# Design review: a minibinder against an OmpR/PhoB-type domain-containing protein

Target sequence: MLFAYLLTKKYGIRRNTIVRHRNGTWNIGYTFFNPVSGKLRCEEKTVSLPAQQLKIFQWLLEDENHRIEKIVLQETFWAGSFTGYNSMTGSINRLRNYLNEVGCDFTVSTEKGSDWYELVVKEK

Starting binder: SPREARKAALAAEIERLKAEFKATFKRLEEVDASGMPEEEKKKEVDRLVAEAWKIIYRLYVAMDEYEN

Modelled complex:
């Protein structure tokens, strides 16, 4: 069903817009996210986020700048782990793969030497 | 069974929400194409857009519940 697409195309949610709705669901461009169910939905595709990726994604969305400091993320989920950095990058890659699978226009970006992961619209 | 009754109720709610969205979107198109003064048109479009999004959010929640 293309209701969200029609509304967005004609009346103003853009591909690069993140909106939180009163009922706690989100538009991430054309993708709907229900944090209660952990489901992402875009057109005919649905993806369910596992618990860890769900928590990370909510954190990115709820942050004012849509980003997480890498040290804080690592300490939150992998405190004291010798392999915590690799676990963190693996978890972020899994989140990227889920977003890509549903066809979300956003991804989780970082730059070499950057302290942050950031939710950004993908380049065309 | 209770599970089957719940799924039937959710299916009916999903169809009702689809019809409600279609009616709201049709009204949006009518307002947008109207000769209404631009300031008044903008207010009514904004109101209907917000209403349409509320319907979509309820629809997706109901669909998630139906699928689980």
């Amino acid at each position: 069903m293309l209701f969200a697409y029609l509304l967005t195309k004609k009346y103003g949610i853009r591909r690069n817009t993140i909106v939180r709705h009163r009922n706690g669901t989100w538009n991430i461009g054309y993708t709907f996210f229900n944090p209660v169910s952990g489901k992402l939905r875009c057109e005919e595709k649905t993806v369910s986020l596992p618990a860890q990726q769900l928590k990370i994604f909510q954190w990115l969305l709820e942050d004012e700048n849509h980003r997480i400091e890498k040290i804080v993320l690592q300490e939150t989920f992998w405190a004291g782990s010798f392999t915590g950095y690799n676990s963190m990058t693996g978890s972020i890659n899994r989140l990227r793969n889920y977003l890509n699978e549903v066809g979300c226009d956003f991804t989780v970006s970082t730059e070499k030497g950057s302290d942050w992961y950031e939710l950004v619209v993908k380049e065309k | 069974s209770p599970r089957e009754a719940r799924k039937a109720a959710l299916a009916a709610e999903i169809e009702r929400l689809k019809a409600e969205f279609k009616a709201t979107f049709k009204r949006l198109e009518e307002v947008d194409a109207s000769g209404m003064p631009e300031e008044e048109k903008k207010k009514e479009v904004d109101r209907l857009v917000a209403e349409a999004w509320k319907i979509i959010y309820r629809l997706y929640v109901a669909m998630d519940e139906y699928e689980n």

Every structure and binding outcome here was computed, and none was measured.

## F21L and E29R

F21L with E29R left predicted engagement of the target about unchanged, and the starting design remained the incumbent. On the binder's first helix, Phe21 had rested against target Phe3 and Leu7, and Glu29 had formed a salt bridge with target Lys10. Leucine preserves hydrophobicity, whereas arginine reverses the charge. The variant could not be placed reliably, leaving the tie unexplained.

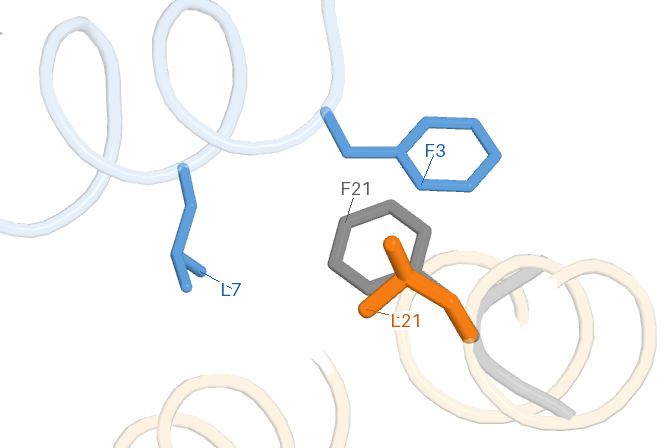
F21L overlaid on the earlier pose near target Phe3 and Leu7, with the old side chain gray, the new one orange and target residues blue. These views use one predicted model apiece and draw its polar contacts as dashes; the text counts only contacts that most of the models share.

## A52S and Y60F

The predicted affinity conferred by A52S and Y60F trailed the incumbent's. On the binder's second helix, Ala52 had touched target Leu7, and Tyr60 had met target Phe32 and Arg41. The new pose was uncertain, but either adding a hydroxyl beside a leucine or removing one from the tyrosine could have been costly.

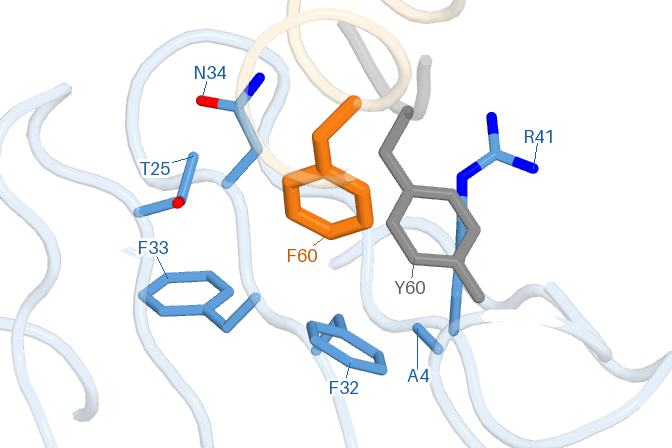
Y60F among target residues including Phe32, Asn34 and Arg41.

## K18A and E29R

K18A and E29R yielded a binder predicted to be looser. Alanine removed most of the chain that binder Lys18 had laid against target Met1 and Phe3, while arginine put a like charge near target Lys10. Because E29R had also appeared in a tied variant, suspicion fell on K18A, though it was never isolated and no dependable pose emerged.

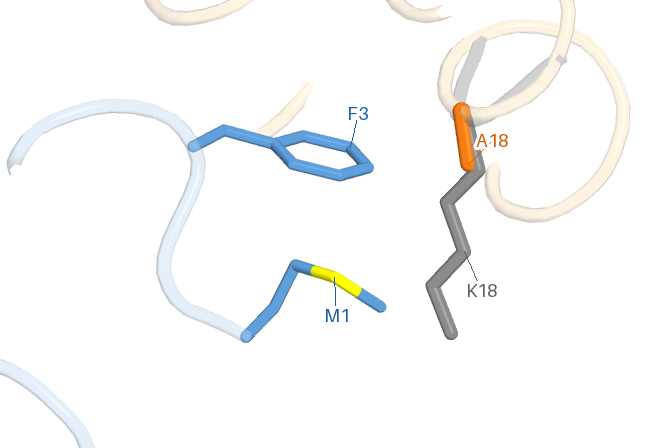
K18A overlaid on the earlier pose beside target Met1 and Phe3.

## D32M and W53K

The computed verdict on D32M with W53K was detrimental. Binder Asp32 had touched target Tyr11, and binder Trp53 had spanned target Ala4, Leu7, Ile13 and Asn27. Replacing a broad ring with a charged chain on that mostly nonpolar patch was the likelier cause, although the new contacts were unresolved.

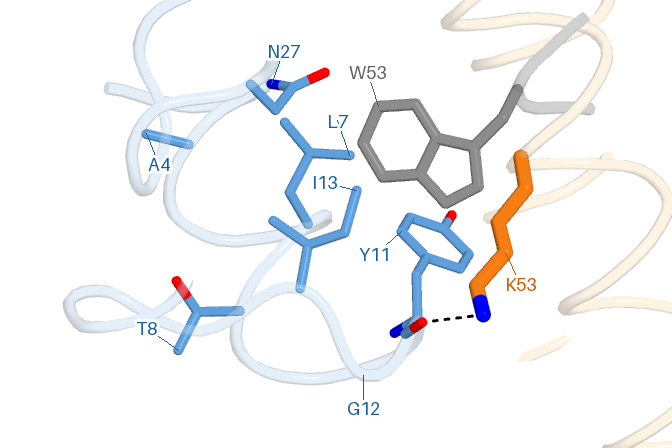
W53K amid target residues including Ala4, Leu7, Ile13 and Asn27.

## K18L and E29Y

With K18L and E29Y, the binder ranked below the incumbent in predicted binding. Leucine offered less reach than binder Lys18 toward target Met1 and Phe3, and tyrosine lacked the charge that had paired binder Glu29 with target Lys10. Without a trustworthy pose, both explanations stayed tentative.

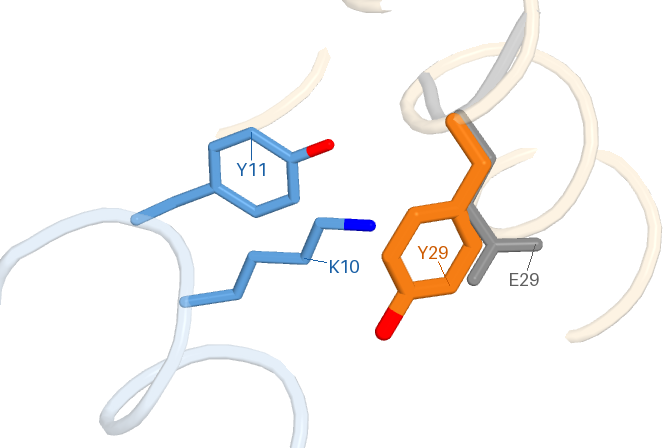
E29Y overlaid on the earlier pose near target Lys10 and Tyr11.

## I56V and R58Q

I56V with R58Q made no real difference to modelled engagement, and neither was kept. Binder Ile56 had sat against target Phe3 and Ala4; the shorter valine only grazed them and Leu7. Binder position 58 made no lasting target contact with either side chain. Gains elsewhere, such as binder Phe25 reaching target Lys10, may have offset losses such as the salt bridge from binder Glu67 to target Lys39.

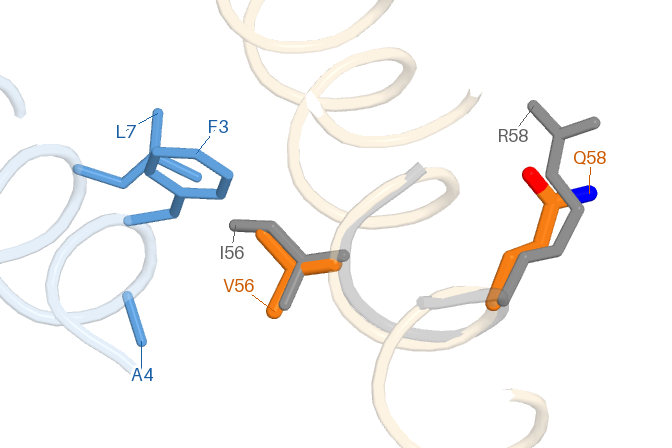
I56V and R58Q with target Phe3, Ala4 and Leu7, the old binder overlaid on the new pose.

## R58D and D64N

Expected affinity with R58D and D64N fell short of the incumbent's. Binder Asp64 had hydrogen-bonded to target Asn34 and Ser37 and paired with Arg41, a salt bridge that neutral asparagine cannot make. Binder Arg58 had no stable target partner, but its charge reversal could also have mattered. The variant's placement was uncertain.

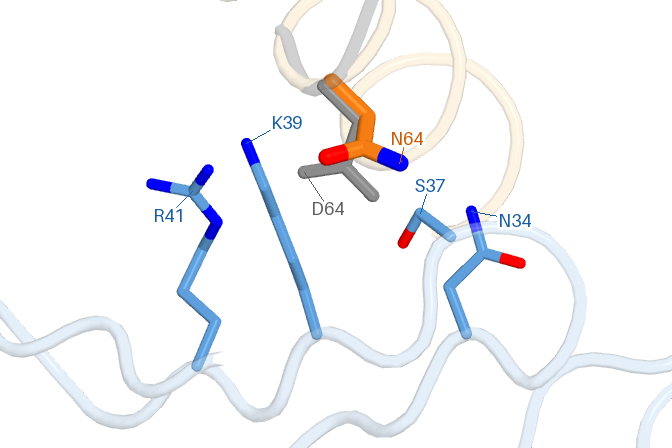
D64N overlaid on the earlier pose near target Asn34, Ser37, Lys39 and Arg41.

## F25T and E29T

Applied together, F25T and E29T loosened predicted binding. Binder Phe25 had covered Leu6, Leu7 and Tyr11 on the target's helix. Small, neutral threonines probably replaced neither that coverage nor the salt bridge from binder Glu29 to target Lys10, though no reliable pose confirmed this.

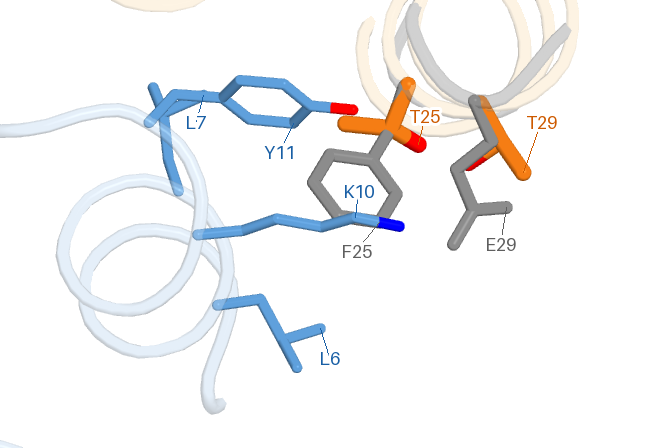
F25T and E29T overlaid on the earlier pose against target Leu6, Leu7, Lys10 and Tyr11.

## D32M and E67D

The variant carrying D32M and E67D was predicted to be beneficial and became the incumbent. Binder Met32 kept the contact with target Tyr11, plausibly suiting the ring better than a carboxylate had. Binder Asp67 retained the salt bridge to target Arg41 but not to Lys39.

Elsewhere, binder Tyr57 gained hydrogen bonds to target Asn23 and Thr25, and binder Tyr60 reached target Met1. Binder Lys22 left target Phe3, and binder Val45 and Val49 left target Tyr11. Neither substitution could be credited alone.

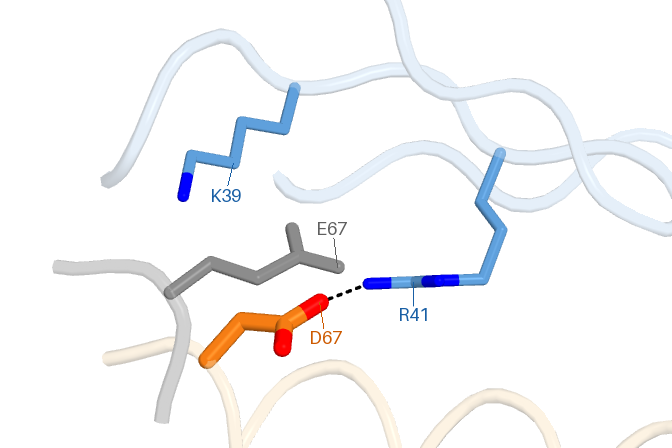
E67D beside target Lys39 and Arg41.

## F25I and M63Q

F25I and M63Q placed the binder below the new incumbent in the predictions. Isoleucine kept binder position 25 hydrophobic but may have covered target Leu6, Leu7 and Tyr11 less well than a flat ring. Binder Met63 had touched target Met1 and Arg41; where the glutamine settled was unclear.

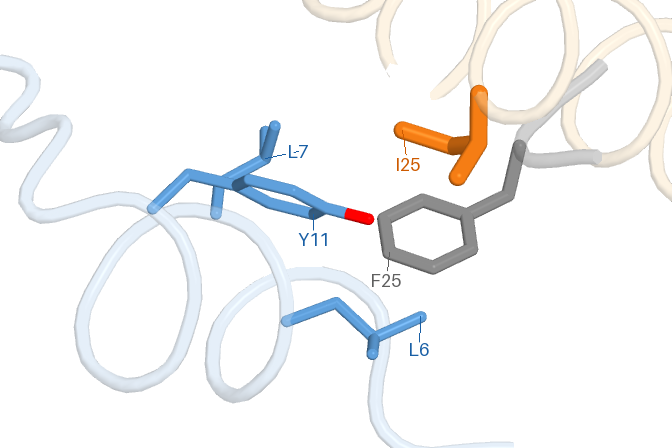
F25I with target Leu6, Leu7 and Tyr11.

## K18M and Y57M

The outcome of K18M and Y57M was a large loss in predicted engagement. Binder Lys18 had contacted target Phe3, while binder Tyr57 had leaned on target His21 and Phe32 and hydrogen-bonded to Asn23 and Thr25. Methionine has neither ring nor hydroxyl, which made Y57M the stronger suspect, although the complex could not be modelled with confidence.

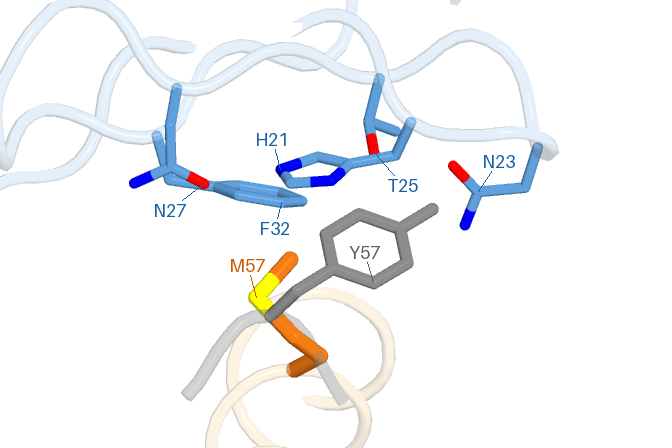
Y57M with target His21, Asn23, Thr25, Asn27 and Phe32.

## V61I and M63Q

The modelled affinity conferred by V61I and M63Q exceeded the incumbent's, and both were carried forward. Binder Val61 had touched target Phe32, whereas the larger isoleucine met target His21. Binder Gln63 only brushed target Arg41, giving up methionine's contact with Met1.

Binder Tyr57 traded its hydrogen bond to target Asn23 for one to Arg15 and gained contact with Val19 and Asn27, while binder Trp53 left target Ala4 and Leu7. A better seat on the target's strands may explain the gain. M63Q's presence here also suggested that F25I had driven the earlier loss.

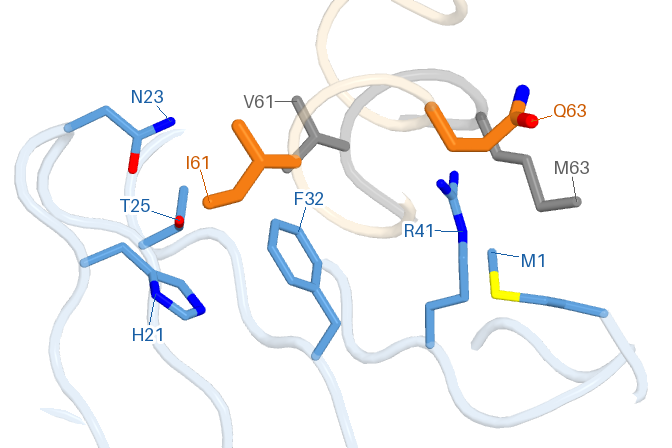
V61I and M63Q with target residues including Met1, His21, Phe32 and Arg41.

## E29D and L59F

E29D and L59F yielded a far tighter predicted binder, which became the incumbent. By this stage binder Glu29 had been contacting only target Tyr11. The shorter aspartate kept a hydrogen bond there and restored the salt bridge to target Lys10. Binder Phe59 met target Met1 and Phe3 as leucine had, but offered a broader, aromatic face.

Binder Tyr60 also gained contact with target Phe3 and a hydrogen bond to the backbone of target Glu43, while binder Lys18 left Phe3. Either substitution, or both, could have supplied the gain.

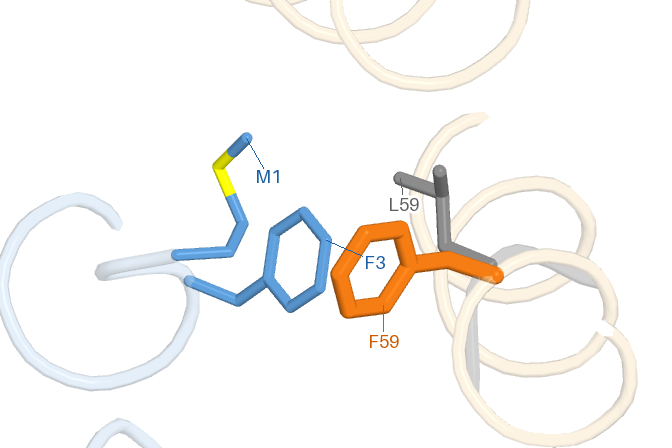
L59F against target Met1 and Phe3.

## D29E and M32D

The predicted verdict on D29E with M32D, both reversions, was unfavorable. Both binder residues still touched target Tyr11, but Glu29 lost the hydrogen bond to it and the salt bridge to target Lys10. This supported keeping binder Asp29 and Met32 together without separating their contributions.

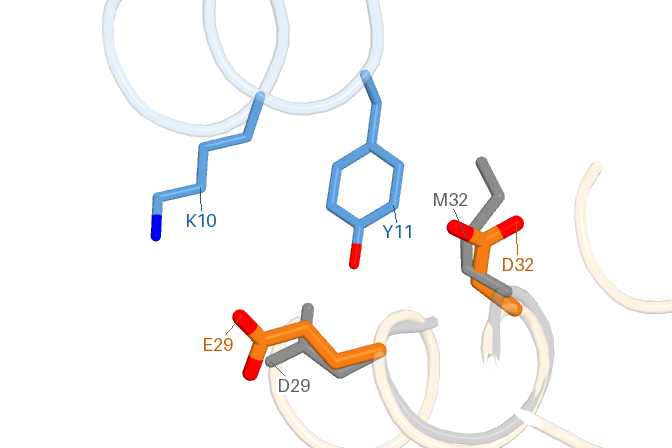
D29E and M32D beside target Lys10 and Tyr11.

## F21H and D64K

With F21H and D64K, the binder was predicted to rank far below the incumbent. Histidine brought polarity to where binder Phe21 had met target Phe3 and Leu7. Binder Asp64 had touched target Phe32 and hydrogen-bonded to Asn34, and lysine there risked repulsion from target Arg41. Both were plausible causes, but the pose was unresolved.

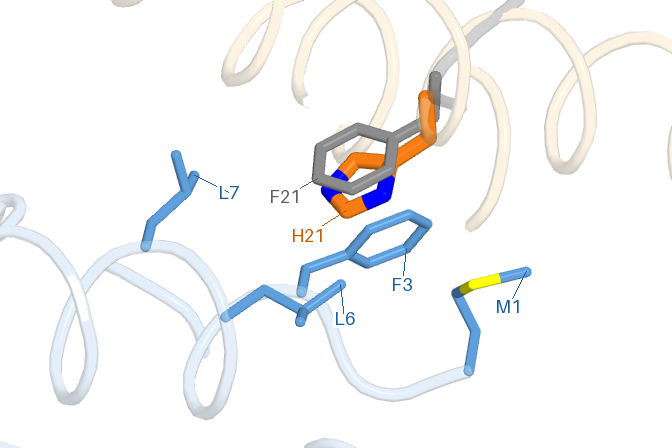
F21H overlaid on the earlier pose near target Met1, Phe3, Leu6 and Leu7.

## L28A and I56L

L28A with I56L brought a large drop in computed engagement. Binder Leu28 had flanked target Tyr11, and binder Ile56 had pressed against target Phe3. Alanine removes nonpolar surface and leucine moves a branch point, so either could have spoiled the fit. No reliable pose distinguished them.

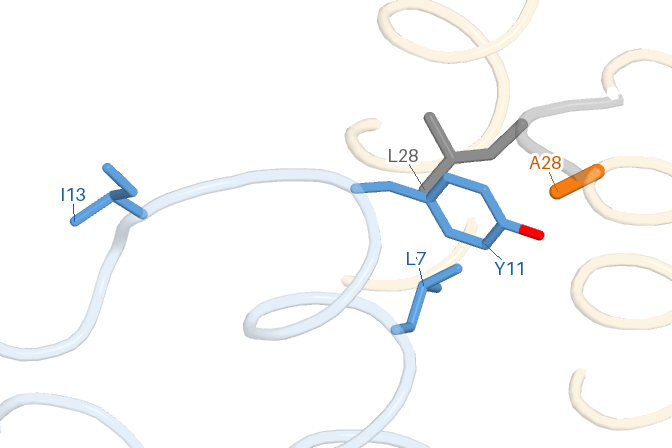
L28A near target Leu7, Tyr11 and Ile13.

## The final design

The best design came from the E29D and L59F variant and also carried D32M, V61I, M63Q and E67D. Its predicted binding was far better than the start's, and its interface was modelled with confidence.

Final sequence: SPREARKAALAAEIERLKAEFKATFKRLDEVMASGMPEEEKKKEVDRLVAEAWKIIYRFYIAQDEYDN

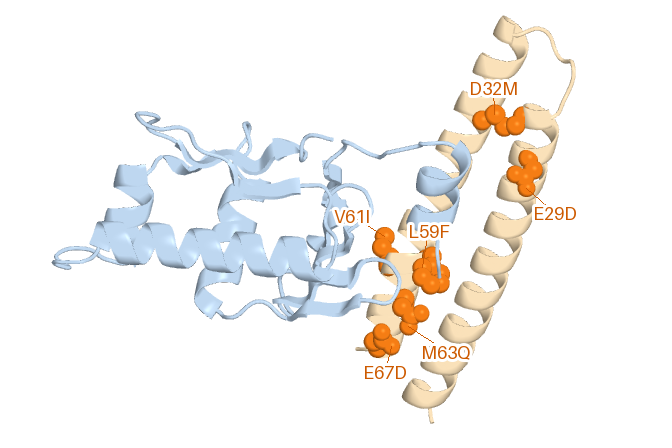
The final complex, with the target pale blue, the binder pale orange and side chains differing from the start as orange spheres.

## What this target wants

Substitutions always came in pairs, so preferences at single positions remained inferences. Along the target's helix, the predictions favored large hydrophobic side chains: binder Phe21, Ile56 and Phe59 around target Phe3, and binder Phe25, Leu28 and Met32 around target Tyr11. A short acid at binder position 29 served both target Lys10 and Tyr11.

Across the target's strands and loops, they favored aromatics capable of hydrogen bonding. Binder Trp53 lay against target Arg15, Gly29 and Tyr30, binder Tyr57 bonded to target Arg15, and binder Tyr60 bonded to the backbone of target Tyr30 and Glu43. Binder Ile61 added nonpolar contact with target His21, and the binder's acids Asp64 and Asp67 engaged target Asn34 and Arg41, respectively.

The predictions disfavored variants that removed the binder's rings at 25, 53 or 57, its hydroxyl at 60 or its acid at 64. Variants that replaced binder Lys18, trimmed Leu28 or made position 21 or 52 polar also fared worse.